Engineer: The target is a ChrR-like cupin domain-containing protein, and the binder is a 117-residue nanobody.

Target sequence: MELNADFNQRAVVHAAQLDWIPSPMPGVERRMLDRVGDEVARATSIVRYAPNSSFSPHVHTGGEEFLVLEGVFQDEQGDFPAGSYIRNPPESKHQPGSELGCTIFVKLWQFDLQDRTHVHIAPYNRSQQNIPERSGVLQTPLFQDDRESVRLERWQPGTIIDYQASGGLELLVLEGQFIEQGETFTQYSWLRLPIGATLSAQAGSTGCYCWVKEGHLRYVDLDQLPGSVPKTRNH

Starting nanobody: QWQLVESGGGLVQAGGSLRLSCTASGFTVSSNNMGWYRQTAGNEREWVAFIQTDGTTLYADSVKGRFTISRDNAKNTVYLQMNSLKPEDTAVYYCAAVGSDGEGASWGQGTPVTVSS

The two are predicted to dock like this:
Amino acid sequence: MELNADFNQRAVVHAAQLDWIPSPMPGVERRMLDRVGDEVARATSIVRYAPNSSFSPHVHTGGEEFLVLEGVFQDEQGDFPAGSYIRNPPESKHQPGSELGCTIFVKLWQFDLQDRTHVHIAPYNRSQQNIPERSGVLQTPLFQDDRESVRLERWQPGTIIDYQASGGLELLVLEGQFIEQGETFTQYSWLRLPIGATLSAQAGSTGCYCWVKEGHLRYVDLDQLPGSVPKTRNH
Amino acid sequence: QWQLVESGGGLVQAGGSLRLSCTASGFTVSSNNMGWYRQTAGNEREWVAFIQTDGTTLYADSVKGRFTISRDNAKNTVYLQMNSLKPEDTAVYYCAAVGSDGEGASWGQGTPVTVSS
Repeated sequence: MELNADFNQRAVVHAAQLDWIPSPMPGVERRMLDRVGDEVARATSIVRYAPNSSFSPHVHTGGEEFLVLEGVFQDEQGDFPAGSYIRNPPESKHQPGSELGCTIFVKLWQFDLQDRTHVHIAPYNRSQQNIPERSGVLQTPLFQDDRESVRLERWQPGTIIDYQASGGLELLVLEGQFIEQGETFTQYSWLRLPIGATLSAQAGSTGCYCWVKEGHLRYVDLDQLPGSVPKTRNH
Repeated sequence: QWQLVESGGGLVQAGGSLRLSCTASGFTVSSNNMGWYRQTAGNEREWVAFIQTDGTTLYADSVKGRFTISRDNAKNTVYLQMNSLKPEDTAVYYCAAVGSDGEGASWGQGTPVTVSS
């Protein structure tokens, strides 16, 4: 399966307008944003866990990164309420569940396979920071390494954004809205811009709060996916 | 290379019973979430029964009390015991090793089941 699989193109999905699609895992539904692969995939999705879900331990061979959007995600390490940011690197293992149900924004198979760094950033005890030369924007850093940075940004009402991300840029709207290329982005609207693109946007009258990732499109490596099974073999 | 082979499908009268088997090679069933699914012509696959690595079982409402999923780790095999079969249970039945959180599944070839009235 290929969805928004040309990383040299602008891609947009207004995820709140999509139907929920059952995953092969019972009690799990998804709204896909980008995907390359079938059984094993480089994927960006919004995923919903039904209440009283509990799953056996499994290994994240290609790694898993997620932000909890709603409800409470759980594993043996504890409870992760909305706003929690987690990185589970390649070869990591956990036992996921959600007694109350939850919705997460998740990225699979998007790590350096040698990466072993675990990250958990709670939604509390975070400072917002001014960004030099970006008036009207506050940030909350979540993660940074030599390949990518991940942060939350809050744009004040009406703020004009003119930002070049040389390694590509990816945004998910959490609250409020922005307009980009005449298109309105609201809660759970997703935008990916290719390497070399400039984000030209304006925050709406209530501002915009968004998850932002940049730099990572320099490191898209579809050859690291294990051998794929052609879709017609499993028809 | 993971392979799943289903067997035990066939023609059965309504009210009858059938046991499906799914033998795995290249991996161990006890280390994976395993499921049974079914598909009728022109429809999407629907899950039927599921067994997690810790032995927890889940069933679709349409089969609760009639179907039982189990596994035999020594034979590396997952079973679906189907009792009180109905014509609406007619489908191709698939075994799968299933990842959580929208990861893909490894599927078998399927075994057809026909329940006649």

What is the site like?

Analyst: It combines target strands carrying Arg30, Arg35, His58 and Leu108 with loops around Pro24, Glu39 and Ser56. Numbering runs sequentially along each chain, without an antibody scheme. All structures here are computed rather than measured, so read every effect on binding as a prediction.

Engineer: Does Leu58Thr + Asp101Lys make the nanobody stick better to the target?

Analyst: No, predicted binding is worse, so the start remains the current lead. The mutant makes a hydrophobic CDR2 residue polar and reverses a charge in CDR3. Neither it nor the start can be placed reliably on the target, so contacts cannot explain the decline.

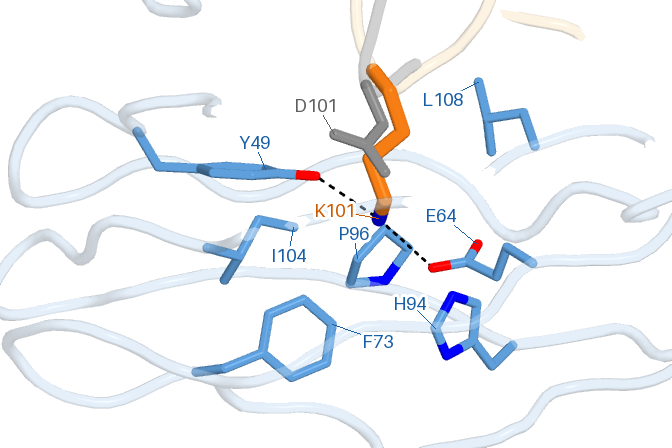
Asp101Lys near target Tyr49, Glu64 and His94, with the old side chain gray, the new one orange and target residues blue. Dashes in these pictures mark polar contacts in a single prediction; the text counts only contacts that most of the models share.

Engineer: Would you expect Phe50Ser to help the binder engage the target?

Analyst: No, it is expected to hinder engagement, and Phe50 stays. A small hydroxyl side chain replaces an aromatic ring in CDR2. Losing hydrophobic surface may matter, but the binding geometry is uncertain both before and after.

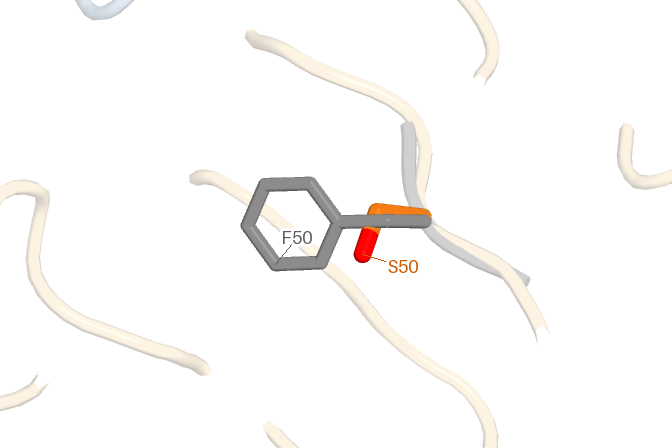
Phe50Ser, with the old binder laid onto the new pose and no target residue close enough to draw.

Engineer: Compared with the current lead, has Asn33Ser + Gln52Asn improved binding?

Analyst: No, computed binding has declined, and neither mutation is kept. Each shortens a polar side chain, in CDR1 and CDR2 respectively. With no dependable placement for either design, there is no lost contact to point to.

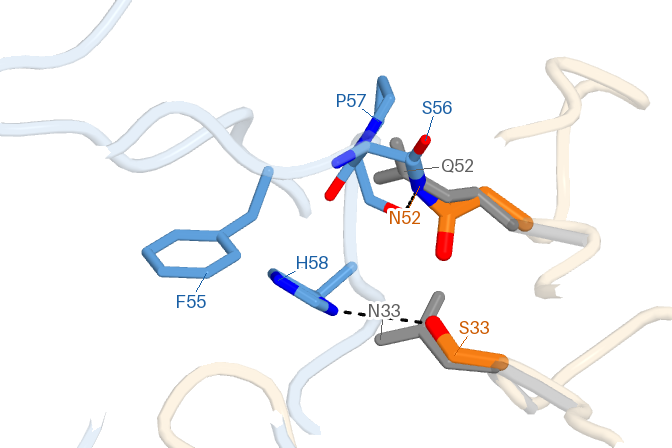
Asn33Ser + Gln52Asn near target Phe55, Ser56, Pro57 and His58, with the old binder laid onto the new pose.

Engineer: After Leu58Tyr + Gly99Gln, does the binder attach better than before?

Analyst: No, it is predicted to attach less well, so the start still leads. CDR2 gains an aromatic ring and CDR3 an amide side chain. The binder's orientation remains unresolved, and the two effects cannot be separated.

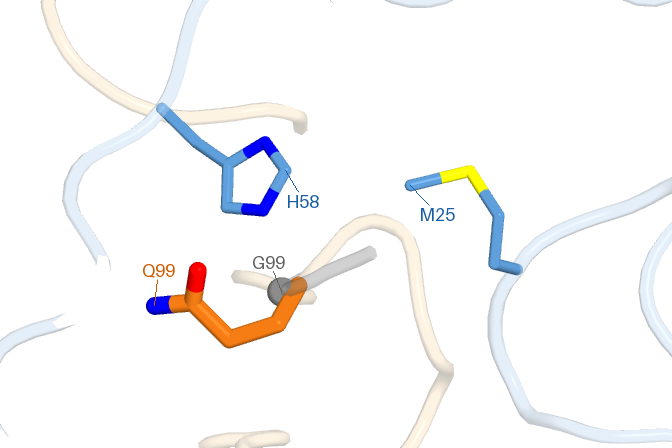
Gly99Gln with target Met25 and His58.

Engineer: Does Gly99His make the binder stick better?

Analyst: Yes, it greatly improves predicted binding and becomes the current lead. With glycine the binder has no clear placement, whereas now it settles onto the site with His99 in CDR3 resting against target Glu39. The ring may supply useful packing, and replacing glycine may restrain the loop. Glutamine brings no such gain here, although its pairing with Leu58Tyr clouds that comparison.

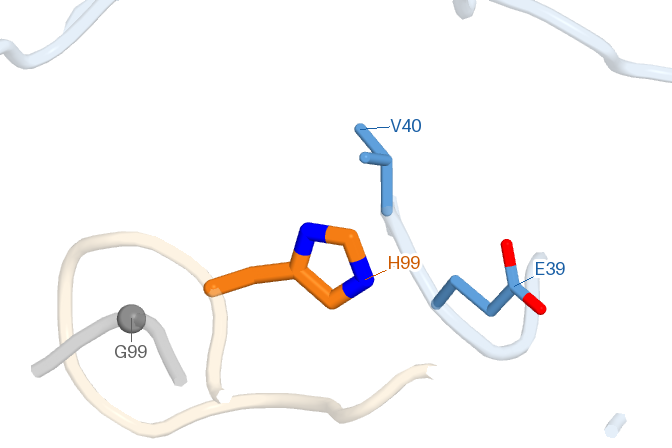
Gly99His with target Glu39 and Val40.

Engineer: Would you expect Asn33Asp + Glu103Asp to help engagement?

Analyst: Yes, the predictions say it should help, and both mutations join His99 in the current lead. In CDR1, Asn33 only grazes target Met25 and Ser56, while Asp33 hydrogen-bonds to that serine. In CDR3, Asp103 preserves glutamate's contacts: salt bridges to target Arg30 and Arg35, a bond from its backbone to Arg30, and packing against Leu108. Binder Gln52 meanwhile loses its contacts with target Phe55 and Ser56. Either the new bond or the shorter acid could be responsible for the gain.

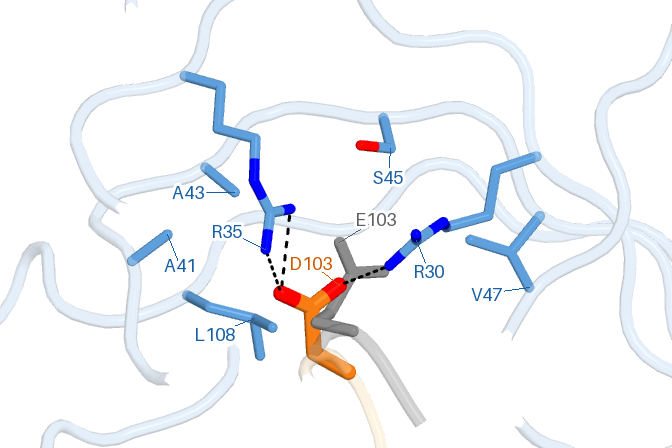
Glu103Asp with target Arg30, Arg35 and Leu108.

Engineer: Against the current lead, has Asp33Leu + Asp101Ser improved binding?

Analyst: No, modelled binding has declined sharply, and the mutant is set aside. It no longer has a credible docking position. Leucine cannot reproduce the hydrogen bond from Asp33 to target Ser56, while Asp101 only brushes target Val59 and Trp109 beforehand. That makes position 33 a plausible cause, but both mutations remove a negative charge and neither is isolated.

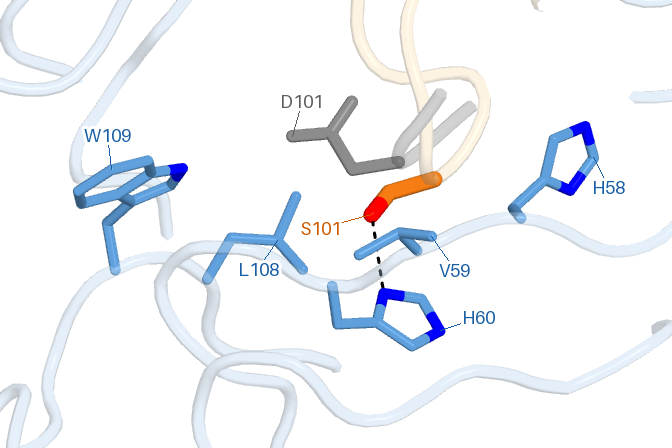
Asp101Ser with target Val59, His60 and Trp109.

Engineer: After Thr53Asn, does the binder attach better?

Analyst: No, it is predicted to attach about as before, so Thr53 stays. This CDR2 threonine hydrogen-bonds to target Ser56 through both backbone and side chain. Asparagine keeps only the side-chain bond, while binder Ser100 gains one to the backbone of target Val59. The changes may offset each other.

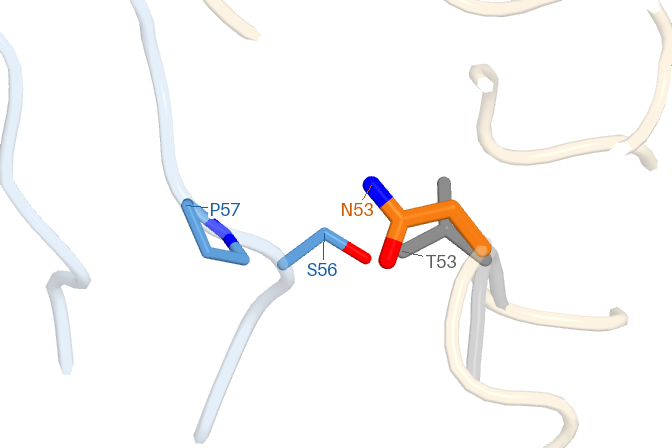
Thr53Asn with target Ser56 and Pro57.

Engineer: Does Thr53Asp + Gly104Arg make it stick better?

Analyst: No, predicted binding is far worse, with no reliable placement, and both are dropped. In the current lead, Thr53 bonds to target Ser56, and Gly104 in CDR3 lies lightly against target Pro24, Arg30, Arg35, Asp38 and Glu39. Arginine could crowd that space or repel the target's arginines. A new acid at 53 could also sit poorly near binder Asp33, so the cause remains open.

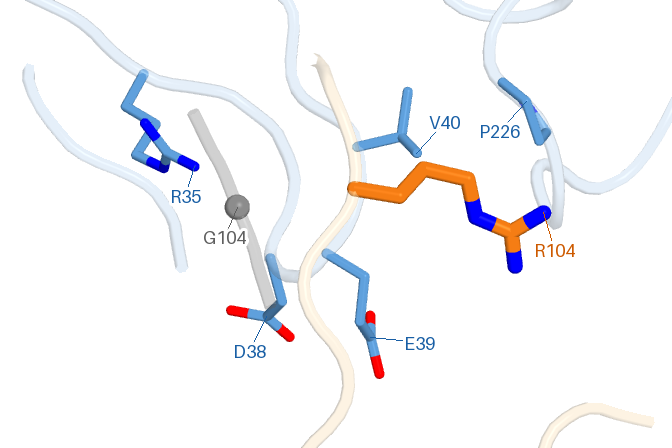
Gly104Arg near target Arg35, Asp38 and Glu39, with the mutant laid onto the earlier design's pose.

Engineer: Would you expect Asp103Asn to help the binder engage?

Analyst: No, computed engagement seems unaffected, and Asp103 is retained. The neutral amide gives up the salt bridges to target Arg30 and Arg35, but Asn103 hydrogen-bonds to both through its backbone and to Arg35 through its side chain. It also bonds to the backbone of target Ala41 and nestles against Ala41 and Leu108, while binder Asp101 gains a bond to target Trp109. Hydrogen bonding can apparently compensate for charge here.

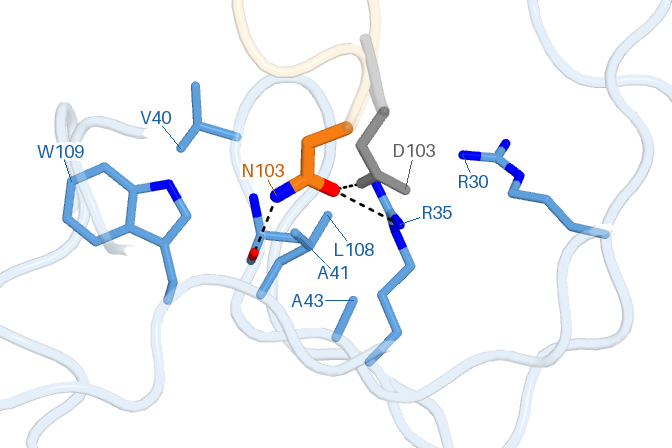
Asp103Asn with target Arg30, Arg35, Ala41 and Leu108.

Engineer: Compared with the current lead, has the Gln52Arg version improved binding?

Analyst: No, predicted binding is on a par, so Gln52 stays. Either CDR2 side chain hydrogen-bonds to the backbone of target Ser54, though with arginine, binder Thr53 loses its backbone bond to target Ser56. The added length and charge seem to offer no net benefit.

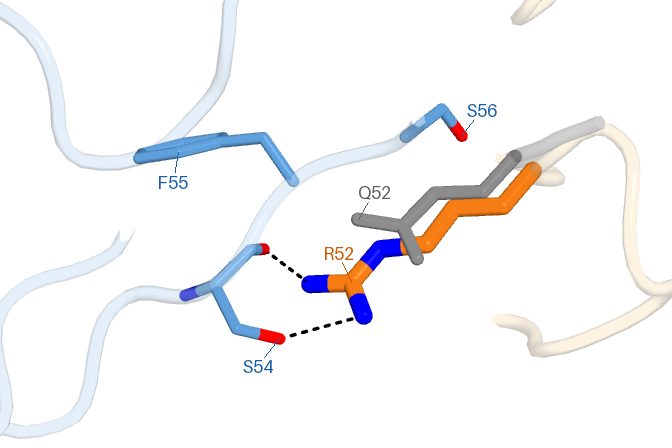
Gln52Arg with target Ser54, Phe55 and Ser56.

Engineer: After Phe50Ile, does the binder attach better than before?

Analyst: No, it is expected to attach less well, and the current lead stands. Phe50 lies against target Met25 and Pro26, whereas isoleucine reaches only the proline. Binder Gln52 and Thr53 also lose their hydrogen bonds to target Ser54 and Ser56. The broad ring may both cover this hydrophobic patch and position the rest of CDR2.

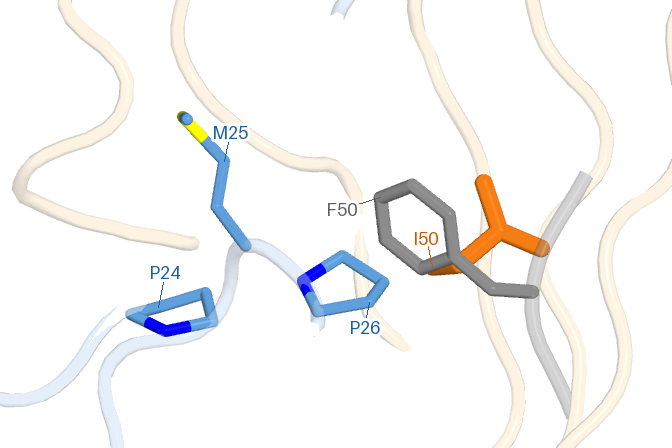
Phe50Ile with target Pro24, Met25 and Pro26.

Engineer: Does Asp103His make the binder stick better?

Analyst: No, it makes modelled binding much worse, so aspartate stays. His103 keeps the backbone bond to target Arg30 and the packing against Leu108, and adds a hydrogen bond to target Glu64, but the salt bridges disappear. Binder His99 gains a bond to the backbone of target Glu39 and loses contact with Val40. Since neutral asparagine is tolerated, lost charge alone is an unlikely explanation. The bulkier ring probably fits less well beside the arginines, and it lacks asparagine's compensating bonds to target Arg35.

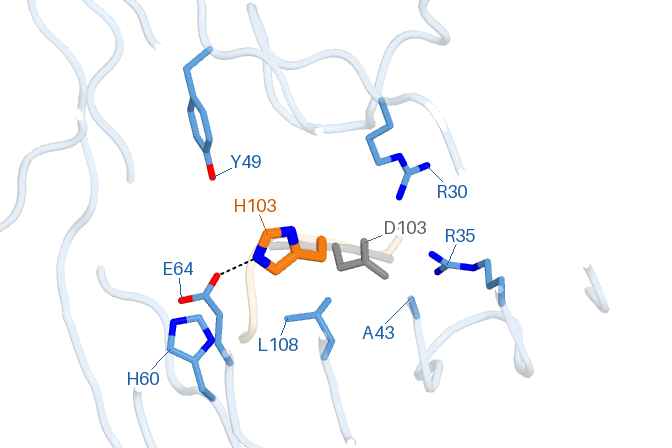
Asp103His with target Arg30, Arg35, Glu64 and Leu108.

Engineer: Would you expect Val98Met + Ser106Tyr to help engagement?

Analyst: No, it is predicted to hinder engagement, and neither CDR3 mutation is kept. Met98 touches target Pro24 and Met25 just as valine does, while Tyr106 leans on target Glu39, which serine hardly reaches. These contacts do not explain the decline, but they show that more contact need not mean a better fit.

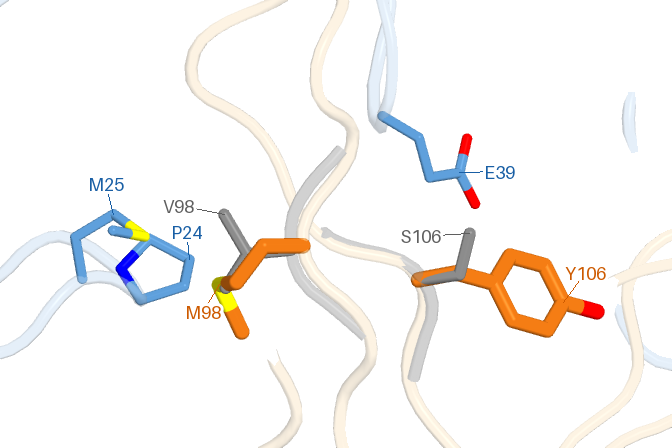
Val98Met + Ser106Tyr with target Pro24, Met25 and Glu39.

Engineer: Relative to the current lead, has Phe50Trp + Thr53Ser improved binding?

Analyst: No, computed binding has declined steeply, and the pair is discarded. Trp50 adds target Pro24 to phenylalanine's contacts with Met25 and Pro26, and Ser53 keeps threonine's bonds to target Ser56. Nothing in those contacts accounts for so large a drop. The bigger ring might strain the fit, or losing threonine's methyl group might loosen CDR2.

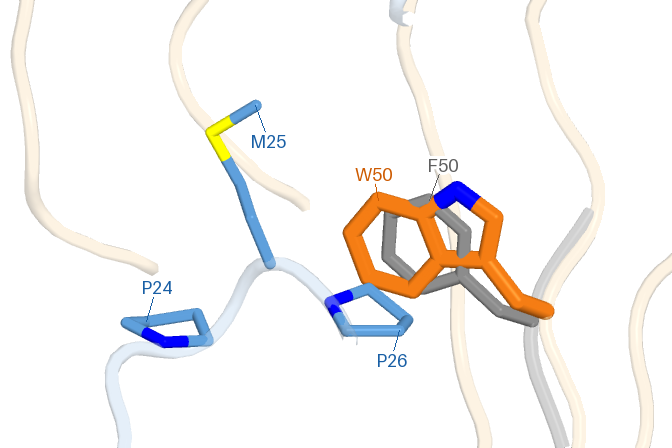
Phe50Trp with target Pro24, Met25 and Pro26.

Engineer: After Ser100Leu, does the binder attach better?

Analyst: Yes, it is predicted to attach better, and this mutant becomes the current lead. Ser100 in CDR3 merely skims target Pro57, His58 and Val59, while leucine fits against target Met25, Ser56 and His58. Nearby, binder Gly102 gains a backbone-to-backbone hydrogen bond with target Ala41, and the backbone of binder Asp103 gains one to target Arg35. The hydrophobic side chain probably fills space that serine leaves open and helps seat the loop.

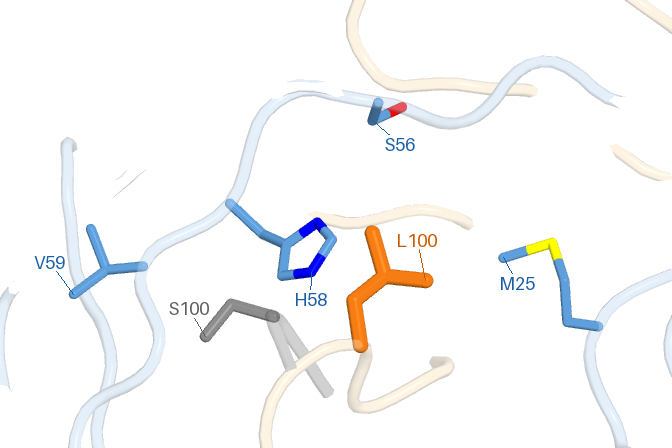
Ser100Leu with target Met25, Ser56, His58 and Val59.

Engineer: Does Phe50Val make this binder stick better?

Analyst: No, it makes predicted binding worse, so Phe50 remains. Like isoleucine, valine holds on to target Pro26 but loses Met25. Binder Glu44, Leu58 and Asp103 pick up contacts with target Pro22, Pro26 and Ser23, respectively. However, binder Asp101 loses its hydrogen bonds to target Thr61 and Trp109, and binder Gly102 loses its bond to target Ala41. A smaller residue here seems to shift the interface unfavorably.

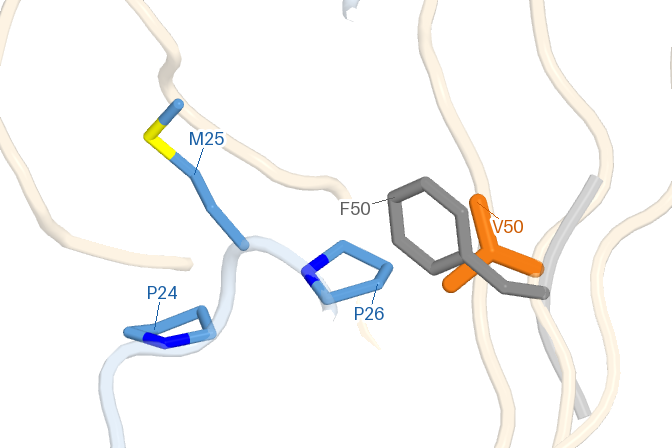
Phe50Val with target Pro24, Met25 and Pro26.

Engineer: Which design comes out best overall?

Analyst: The one carrying Asn33Asp + Gly99His + Ser100Leu + Glu103Asp. It is predicted to bind far better than the start, with a confidently modelled interface.

Its sequence: QWQLVESGGGLVQAGGSLRLSCTASGFTVSSNDMGWYRQTAGNEREWVAFIQTDGTTLYADSVKGRFTISRDNAKNTVYLQMNSLKPEDTAVYYCAAVHLDGDGASWGQGTPVTVSS

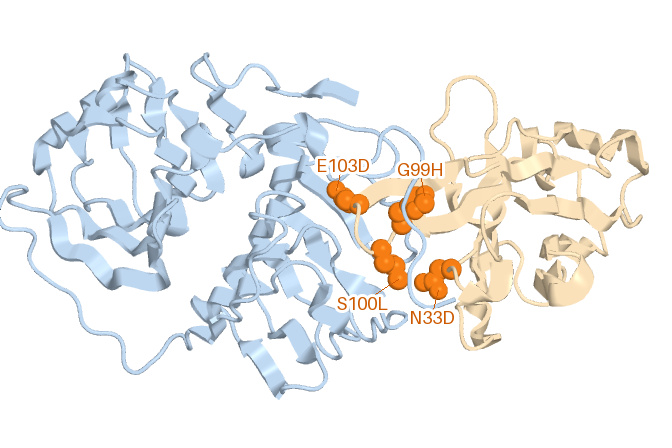
The whole final complex, with the target pale blue, the binder pale orange and side chains that differ from the start as orange spheres.

Engineer: What does this target want from a binder?

Analyst: The predictions favor hydrophobic cover over target Pro24, Met25 and Pro26. The binder supplies it through framework Tyr37, Trp47 and Trp107, together with Phe50, Val98, Leu100 and Ala105. Phenylalanine is preferred at 50, and leucine outperforms serine at 100.

Around target Ser54 and Ser56, they favor hydrogen-bonding side chains: binder Asp33, Gln52 and Thr53, with arginine tolerated at 52 and asparagine at 53. In CDR3, they favor His99 against target Glu39 and a compact polar residue, aspartate or asparagine, at 103 beside target Arg30 and Arg35. Binder Asp101, Gly102 and Ser106 add further hydrogen bonds.

The clearest things to avoid are serine, valine or isoleucine at binder position 50 and histidine at 103. Leucine at 33, tryptophan at 50 and arginine at 104 also warrant caution, although each appears only alongside another mutation, so its share of the predicted loss is unknown.